# Mutating a nanobody against a DUF3293 domain-containing protein

The target is a DUF3293 domain-containing protein from Nitrosomonas.

Target sequence: MPSTLSEELVGKYLAAQYQVWIDTSVVTLQIGCQSAPLAALLQATGNRSAVYVTACNPASEVATSQENQSAMARLYERLACYSNHIYRGTGIDPSGEWPAEESLLALGIDLSIAKKIGDEFGQNAIVWIDSAAIPHLVLLC

Starting nanobody, numbered sequentially rather than by an antibody scheme: DVQLQESGGGLVQAGGSLRLSCAASGSTRGALAQGWWRQAPGKEREFVARIINDGSIALADSVKGRFTISIDSAENTLALQMNRLKPEDTAVYYCFALINRSYWGQGTQVTVSS

Predicted complex (target, then binder):
Amino acid sequence: MPSTLSEELVGKYLAAQYQVWIDTSVVTLQIGCQSAPLAALLQATGNRSAVYVTACNPASEVATSQENQSAMARLYERLACYSNHIYRGTGIDPSGEWPAEESLLALGIDLSIAKKIGDEFGQNAIVWIDSAAIPHLVLLC
Amino acid sequence: DVQLQESGGGLVQAGGSLRLSCAASGSTRGALAQGWWRQAPGKEREFVARIINDGSIALADSVKGRFTISIDSAENTLALQMNRLKPEDTAVYYCFALINRSYWGQGTQVTVSS
Repeated sequence: MPSTLSEELVGKYLAAQYQVWIDTSVVTLQIGCQSAPLAALLQATGNRSAVYVTACNPASEVATSQENQSAMARLYERLACYSNHIYRGTGIDPSGEWPAEESLLALGIDLSIAKKIGDEFGQNAIVWIDSAAIPHLVLLC
Repeated sequence: DVQLQESGGGLVQAGGSLRLSCAASGSTRGALAQGWWRQAPGKEREFVARIINDGSIALADSVKGRFTISIDSAENTLALQMNRLKPEDTAVYYCFALINRSYWGQGTQVTVSS
């Protein structure tokens, strides 16, 4: 395998529902599937990429609610160095094995920066969205 | 659906104080973070201070001991008390909130003369 992550864990990341609040609607992102609402958002804001990332449960180990809230605020601060357009989201594990994770979608972040930020927050993977609004799973380990 | 409006900026001599306020025109309930950023001419935007939803506060090292951030939830306002101001504090100060998404104010100029 090209990474140290188990096939089972990668499969969960691929199957996850990456929800984000855009205006008054919840948009669900799926790996490999173009999102028309996100494409419209990228065009309207003049951006060509985005990252969907969490600071919750680093290394896939469950953390307390307060630890996760503090880490999410620090993640926001790091993303705000590069993006004026940040949206709150929730990653859903449809198997129910992991709790829903608060996440952030930040527009206009280069893949290299997105990977560095994901690494900084101990994440095994991030979701990077290309200019066609297609989400890609990016493994960090 | 949320608009942020800063007030309280102006010209002040070094060593003086200013208090910035940020009024929100919508609910900030459930905000992950609320705070202040600043940008000096020709420089990148710099984090100043924030409060998260559990009341925890973070301040940039350059302002620790001089600036204080607070929320008046009854008036739905965020404040930044700036003491012992230095010329280096000269910047446009932006209020921000992360609620369902990021919201930014239009900015208020703070100028500190030597």

All structures and binding effects described here were predicted by computation, and none was measured.

## Trial 1: L98N

The CDR3 mutation L98N weakened the modelled interaction. The binder's leucine had rested against target Y76, I86 and R88, whereas the asparagine variant could not be placed reliably. A polar amide probably suited this largely nonpolar patch poorly. The starting design remained the baseline.

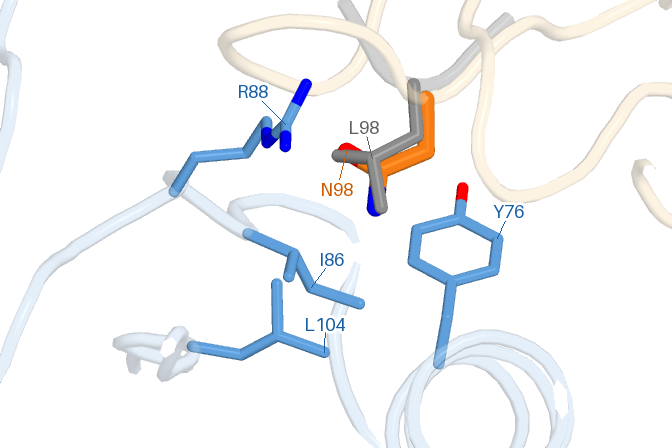
L98N beside target Y76, I86 and R88, with the old side chain gray, the new one orange and target residues blue. Throughout, dashed lines are the polar contacts of just the one model drawn; the text follows the consensus of the predictions, so the two can differ.

## Trial 2: I52R

With I52R in CDR2, the modelled interaction grew stronger. Arginine, like isoleucine, lay against target A73. Elsewhere, binder L32 moved from target M72 to Y76, binder F96 gained contact with A80, and binder G30 lost its backbone hydrogen bond to R88. The benefit may have come from this resettling rather than from the new charge. I52R entered the baseline.

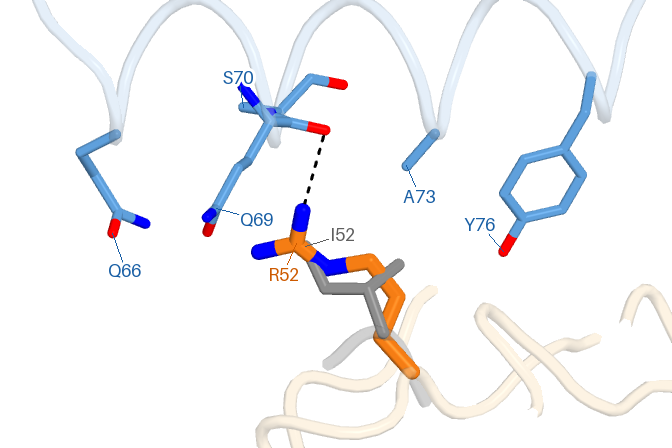
I52R with target Q69, S70 and A73.

## Trial 3: L32F, A33M and N100Q

Together, L32F, A33M and N100Q made the modelled interaction much weaker. Binder L32 and A33 in CDR1 had both touched target Y76, while N100 in CDR3 paired backbone to backbone with R88. The variant had no dependable pose. Enlarging adjacent side chains may have crowded the interface, but no single mutation could be blamed, and none was kept.

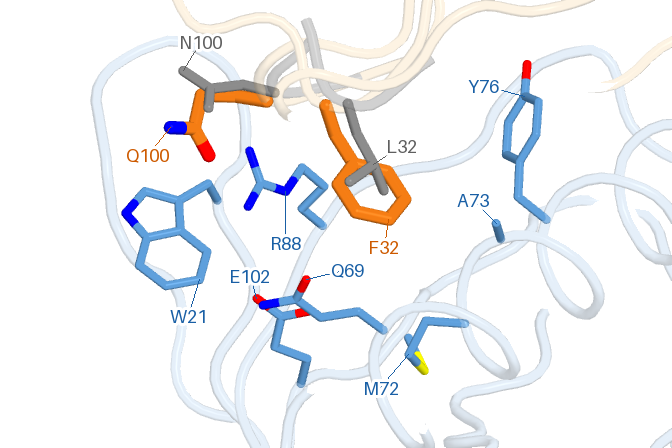
N100Q and L32F with target W21, M72, Y76 and R88.

## Trial 4: L32M, R50N and R101W

The combination of L32M, R50N and R101W sharply weakened the modelled interaction. Binder L32 had contacted target Y76, R101 had lain against Y87, and R50 in CDR2 had formed a salt bridge with E77. Neutral asparagine cannot supply that charge pairing, a plausible cost, although the variant's uncertain placement left the cause open. The baseline stood.

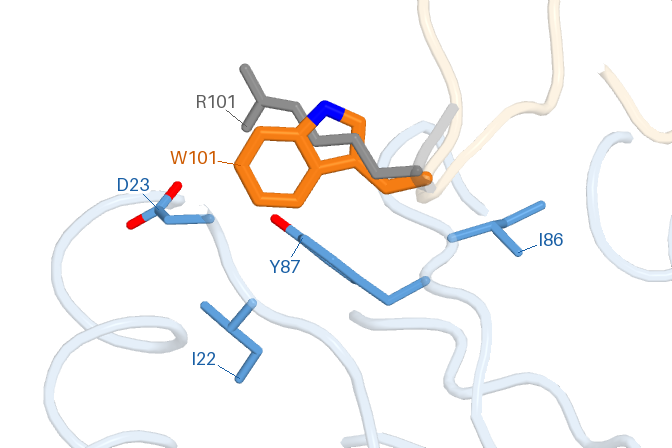
R101W laid onto the earlier design's pose, near target D23, I86 and Y87.

## Trial 5: L32F, N100R and S102D

Introducing L32F, N100R and S102D strengthened the modelled interaction. Binder F32 exchanged leucine's contact with target Y76 for a broader surface spanning Q69, M72, A73 and R88. Binder R100 kept the backbone pairing with R88 and reached W21, whose flat ring can support a long side chain. Binder D102 retained serine's bonds to the I86 backbone and lost the one to N84, but hydrogen-bonded to Y76, whose hydroxyl is a natural partner for a carboxylate.

Nearby, binder R52 reached target Q69 and R101 gained a hydrogen bond to Y87, while A33 left Y76, and F96 and W104 left A80. All three mutations joined the baseline, with their individual shares unresolved.

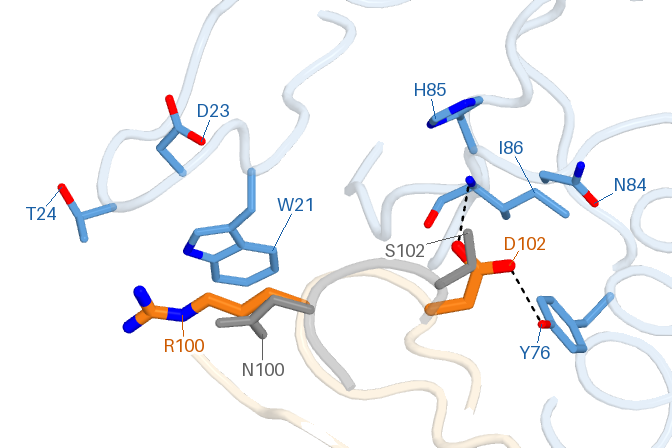
S102D and N100R with target W21, Y76, N84 and I86.

## Trial 6: R50Y

On its own, R50Y left the modelled interaction far weaker. The binder's arginine had paired with target E77, and the tyrosine variant found no convincing position. A rigid, neutral ring could not reproduce the salt bridge, suggesting that positive charge mattered here, as R50N had hinted. The baseline kept R50.

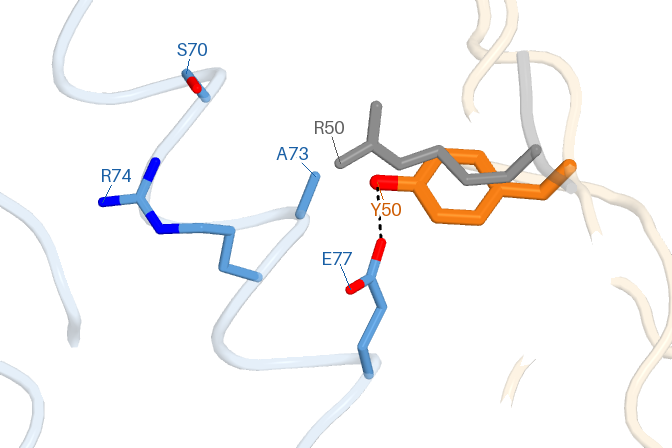
R50Y near target A73, R74 and E77.

## Trial 7: L98V

A large weakening of the modelled interaction followed L98V. Binder L98 had been touching target Y76 and R88, but with valine the complex became uncertain. Valine is nonpolar but shorter, and branches closer to the backbone. Taken with L98N, this suggested that leucine's reach and shape mattered as well as its hydrophobicity. L98 stayed.

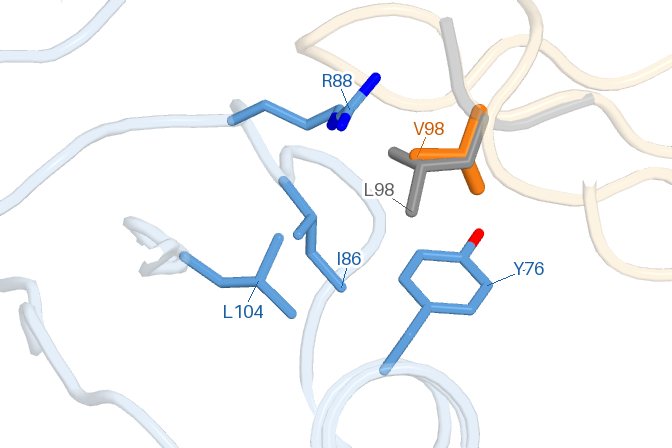
L98V laid onto the earlier design's pose, among target Y76, I86, R88 and L104.

## Trial 8: F96I and I99R

Pairing F96I with I99R in CDR3 greatly weakened the modelled interaction. Binder F96 had leaned on target Y76, and the I99 backbone had hydrogen-bonded to R88. No trustworthy arrangement emerged for the variant. Either the loss of an aromatic partner for Y76 or a new positive charge near R88 could have contributed. Neither mutation was retained.

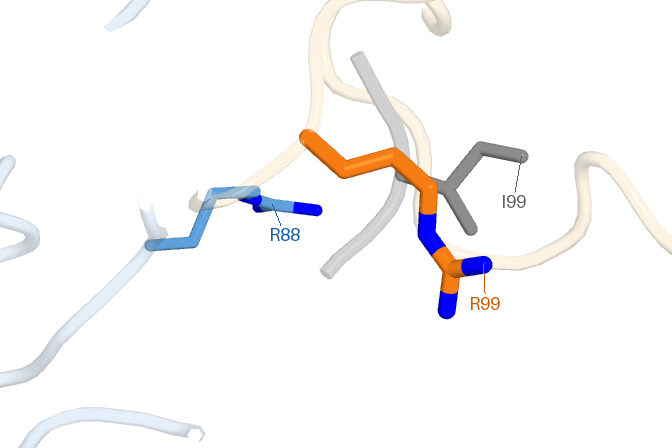
I99R laid onto the earlier design's pose, beside target R88.

## Trial 9: R52I and R101K

The modelled interaction became much stronger with R52I and R101K. Binder R52 had touched target Q69, S70 and A73 and hydrogen-bonded to the Q69 backbone; isoleucine retained only a contact with Q69. Binder K101 still lay against Y87, but without arginine's hydrogen bond.

These diminished contacts did not explain the gain. Because I52R had helped earlier, either the preference at position 52 depended on its surroundings or R101K outweighed the reversion. Both mutations entered the baseline.

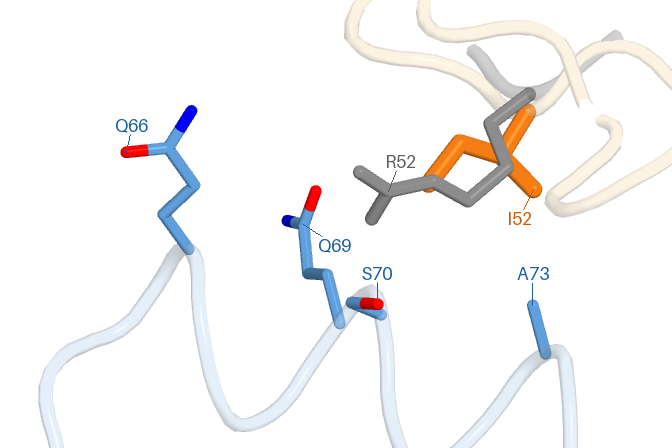
R52I with target Q69, S70 and A73.

## Trial 10: I52V, R100N and D102Q

Combining I52V, R100N and D102Q produced a much weaker modelled interaction. The shorter binder V52 only grazed target Q69 and A73. Binder N100 preserved the backbone pairing with R88 but lost W21. Binder Q102 still bonded to Y76 and paired with the I86 backbone, while another backbone bond shifted from I86 to N84. Reduced packing or the loss of charged side chains may have been responsible. The baseline was unchanged.

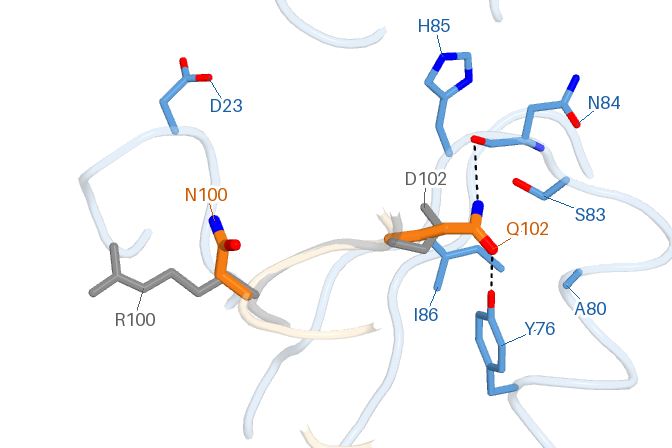
D102Q and R100N with target D23, Y76, N84 and I86.

## Trial 11: F32E, L98W and R100W

F32E, L98W and R100W together weakened the modelled interaction severely. All three original binder residues had contacted target R88, and the variant could not be positioned with confidence. Glutamate put a charge where phenylalanine had covered target M72 and A73, and the tryptophans may have been too bulky. The set was discarded.

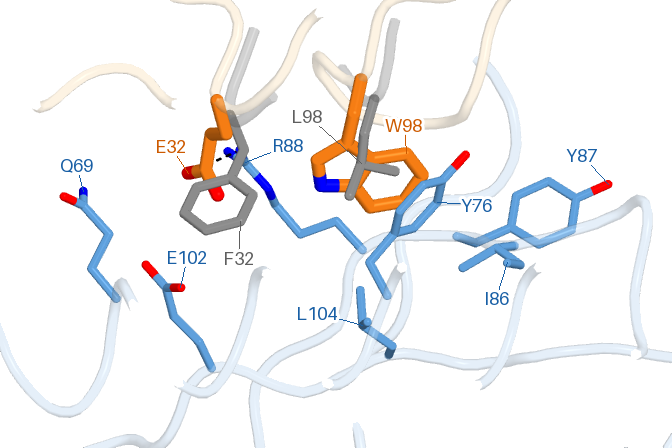
L98W and F32E with target Q69, Y76, I86 and R88.

## Trial 12: G30P, F32M and D54E

With G30P, F32M and D54E, the modelled interaction was far weaker. In CDR1, P30 lost glycine's faint contact with target R88, and M32 held M72 and R88 but gave up Q69 and A73. In CDR2, E54 only brushed Q69, where aspartate had brushed Q66 too. Narrower coverage at position 32 was a plausible cause, though proline may also have constrained the loop. None was carried forward.

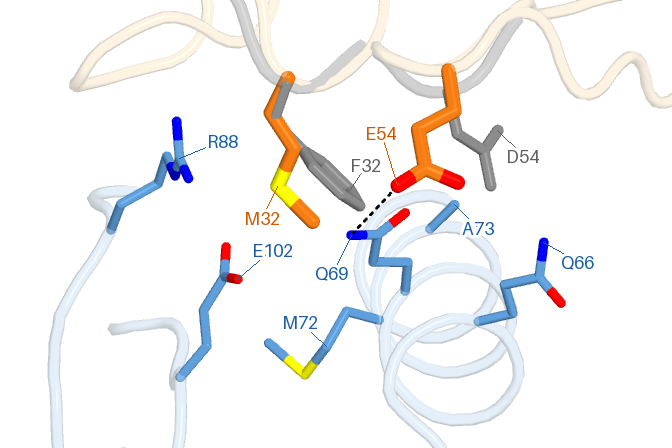
F32M and D54E with target Q66, Q69, M72, A73 and R88.

## Trial 13: N53P, D54I and D102Y

The set N53P, D54I and D102Y made the modelled interaction substantially weaker. Binder N53 and D54 had only skimmed the target around Q69, whereas D102 had bonded to Y76 and I86. The variant's placement was unreliable. Tyrosine may have overfilled the space at position 102, or the other mutations may have distorted CDR2. The baseline held.

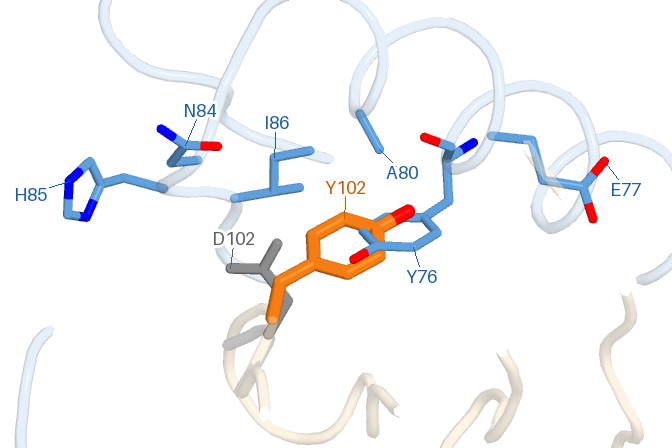
D102Y laid onto the earlier design's pose, near target Y76, N84 and I86.

## Trial 14: F32N, L98F and K101I

Mutations F32N, L98F and K101I caused a steep weakening of the modelled interaction. The original binder residues had rested against target M72, Y76 and Y87, respectively, among other contacts, and no clear pose survived. Asparagine removed a broad nonpolar face, while phenylalanine and isoleucine changed the shape of CDR3. Their effects could not be separated, and all were dropped.

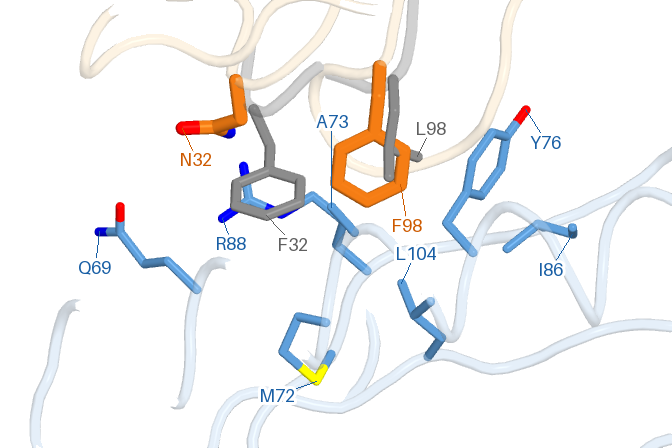
L98F and F32N laid onto the earlier design's pose, with target M72, A73, Y76 and R88.

## Trial 15: F32L

Reverting F32L alone weakened the modelled interaction. Leucine, like methionine earlier, kept target M72 and R88 but lost Q69 and A73. New hydrogen bonds from the binder's G30 backbone to R88 and from D54 to Q66 did not compensate. This isolated an advantage for phenylalanine in this background, probably its wider coverage of the target helix. F32 stayed.

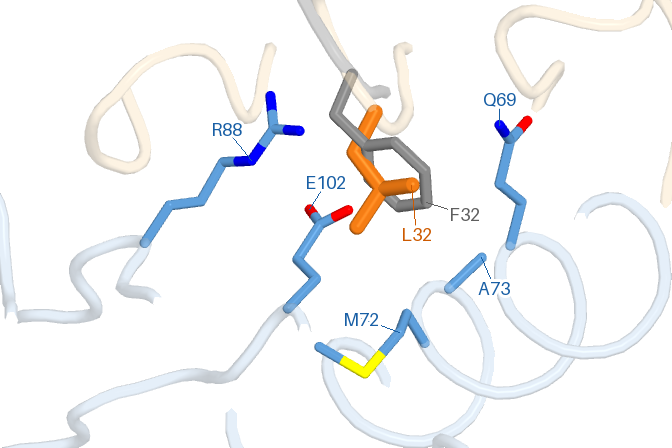
F32L with target Q69, M72, A73 and R88.

## Trial 16: F32I, I99D and R100L

After F32I, I99D and R100L, the modelled interaction was much weaker. Binder F32 had covered the helix, I99 and R100 had bonded to target R88 through their backbones, and R100 had touched W21. The variant did not settle into a credible pose. Aspartate might have attracted R88, but any such benefit did not rescue the combination. The baseline was retained.

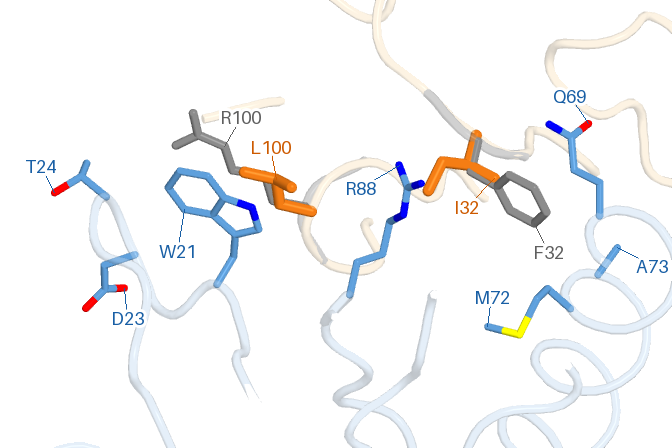
F32I and R100L laid onto the earlier design's pose, with target W21, M72, A73 and R88.

## The resulting design

The best design came from trial 9 and differed from the start by L32F, N100R, R101K and S102D. Its modelled interaction was far stronger than the starting design's, and its interface was predicted with confidence.

Final sequence: DVQLQESGGGLVQAGGSLRLSCAASGSTRGAFAQGWWRQAPGKEREFVARIINDGSIALADSVKGRFTISIDSAENTLALQMNRLKPEDTAVYYCFALIRKDYWGQGTQVTVSS

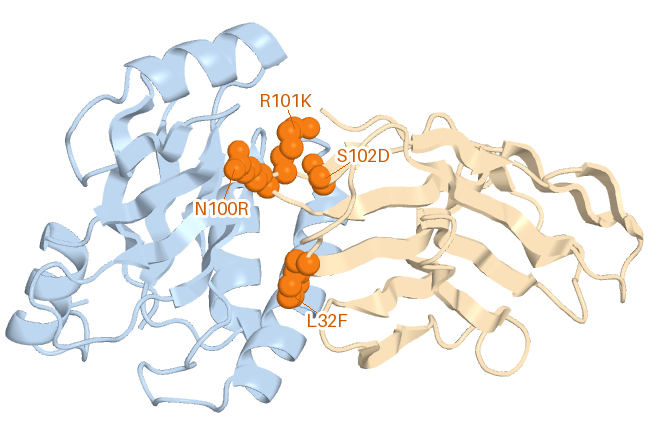
The whole final complex, with the target pale blue, the binder pale orange and side chains that differ from the start as orange spheres.

## What the predictions favored

The predictions favored a binder that covered the target helix from Q69 to C81 and paired CDR3 with the strand from I86 to R88. Single mutations gave the clearest support to phenylalanine at binder position 32 over target M72 and A73, arginine at 50 opposite E77, and leucine at 98 against Y76 and R88.

Evidence from combinations was consistent with an aromatic F96 against target Y76, a nonpolar I99 beside R88, a long R100 reaching W21, K101 along Y87, and D102 bonding to Y76 and I86. The preference at position 52 was unresolved. Framework residues W37, R45 and F47 contacted the target between E77 and N84 but were never varied.

The predictions argued against removing the positive charge at 50, replacing the ring at 32, and making 98 shorter or polar. Extra hydrogen bonds alone were an unreliable guide to a stronger modelled interaction.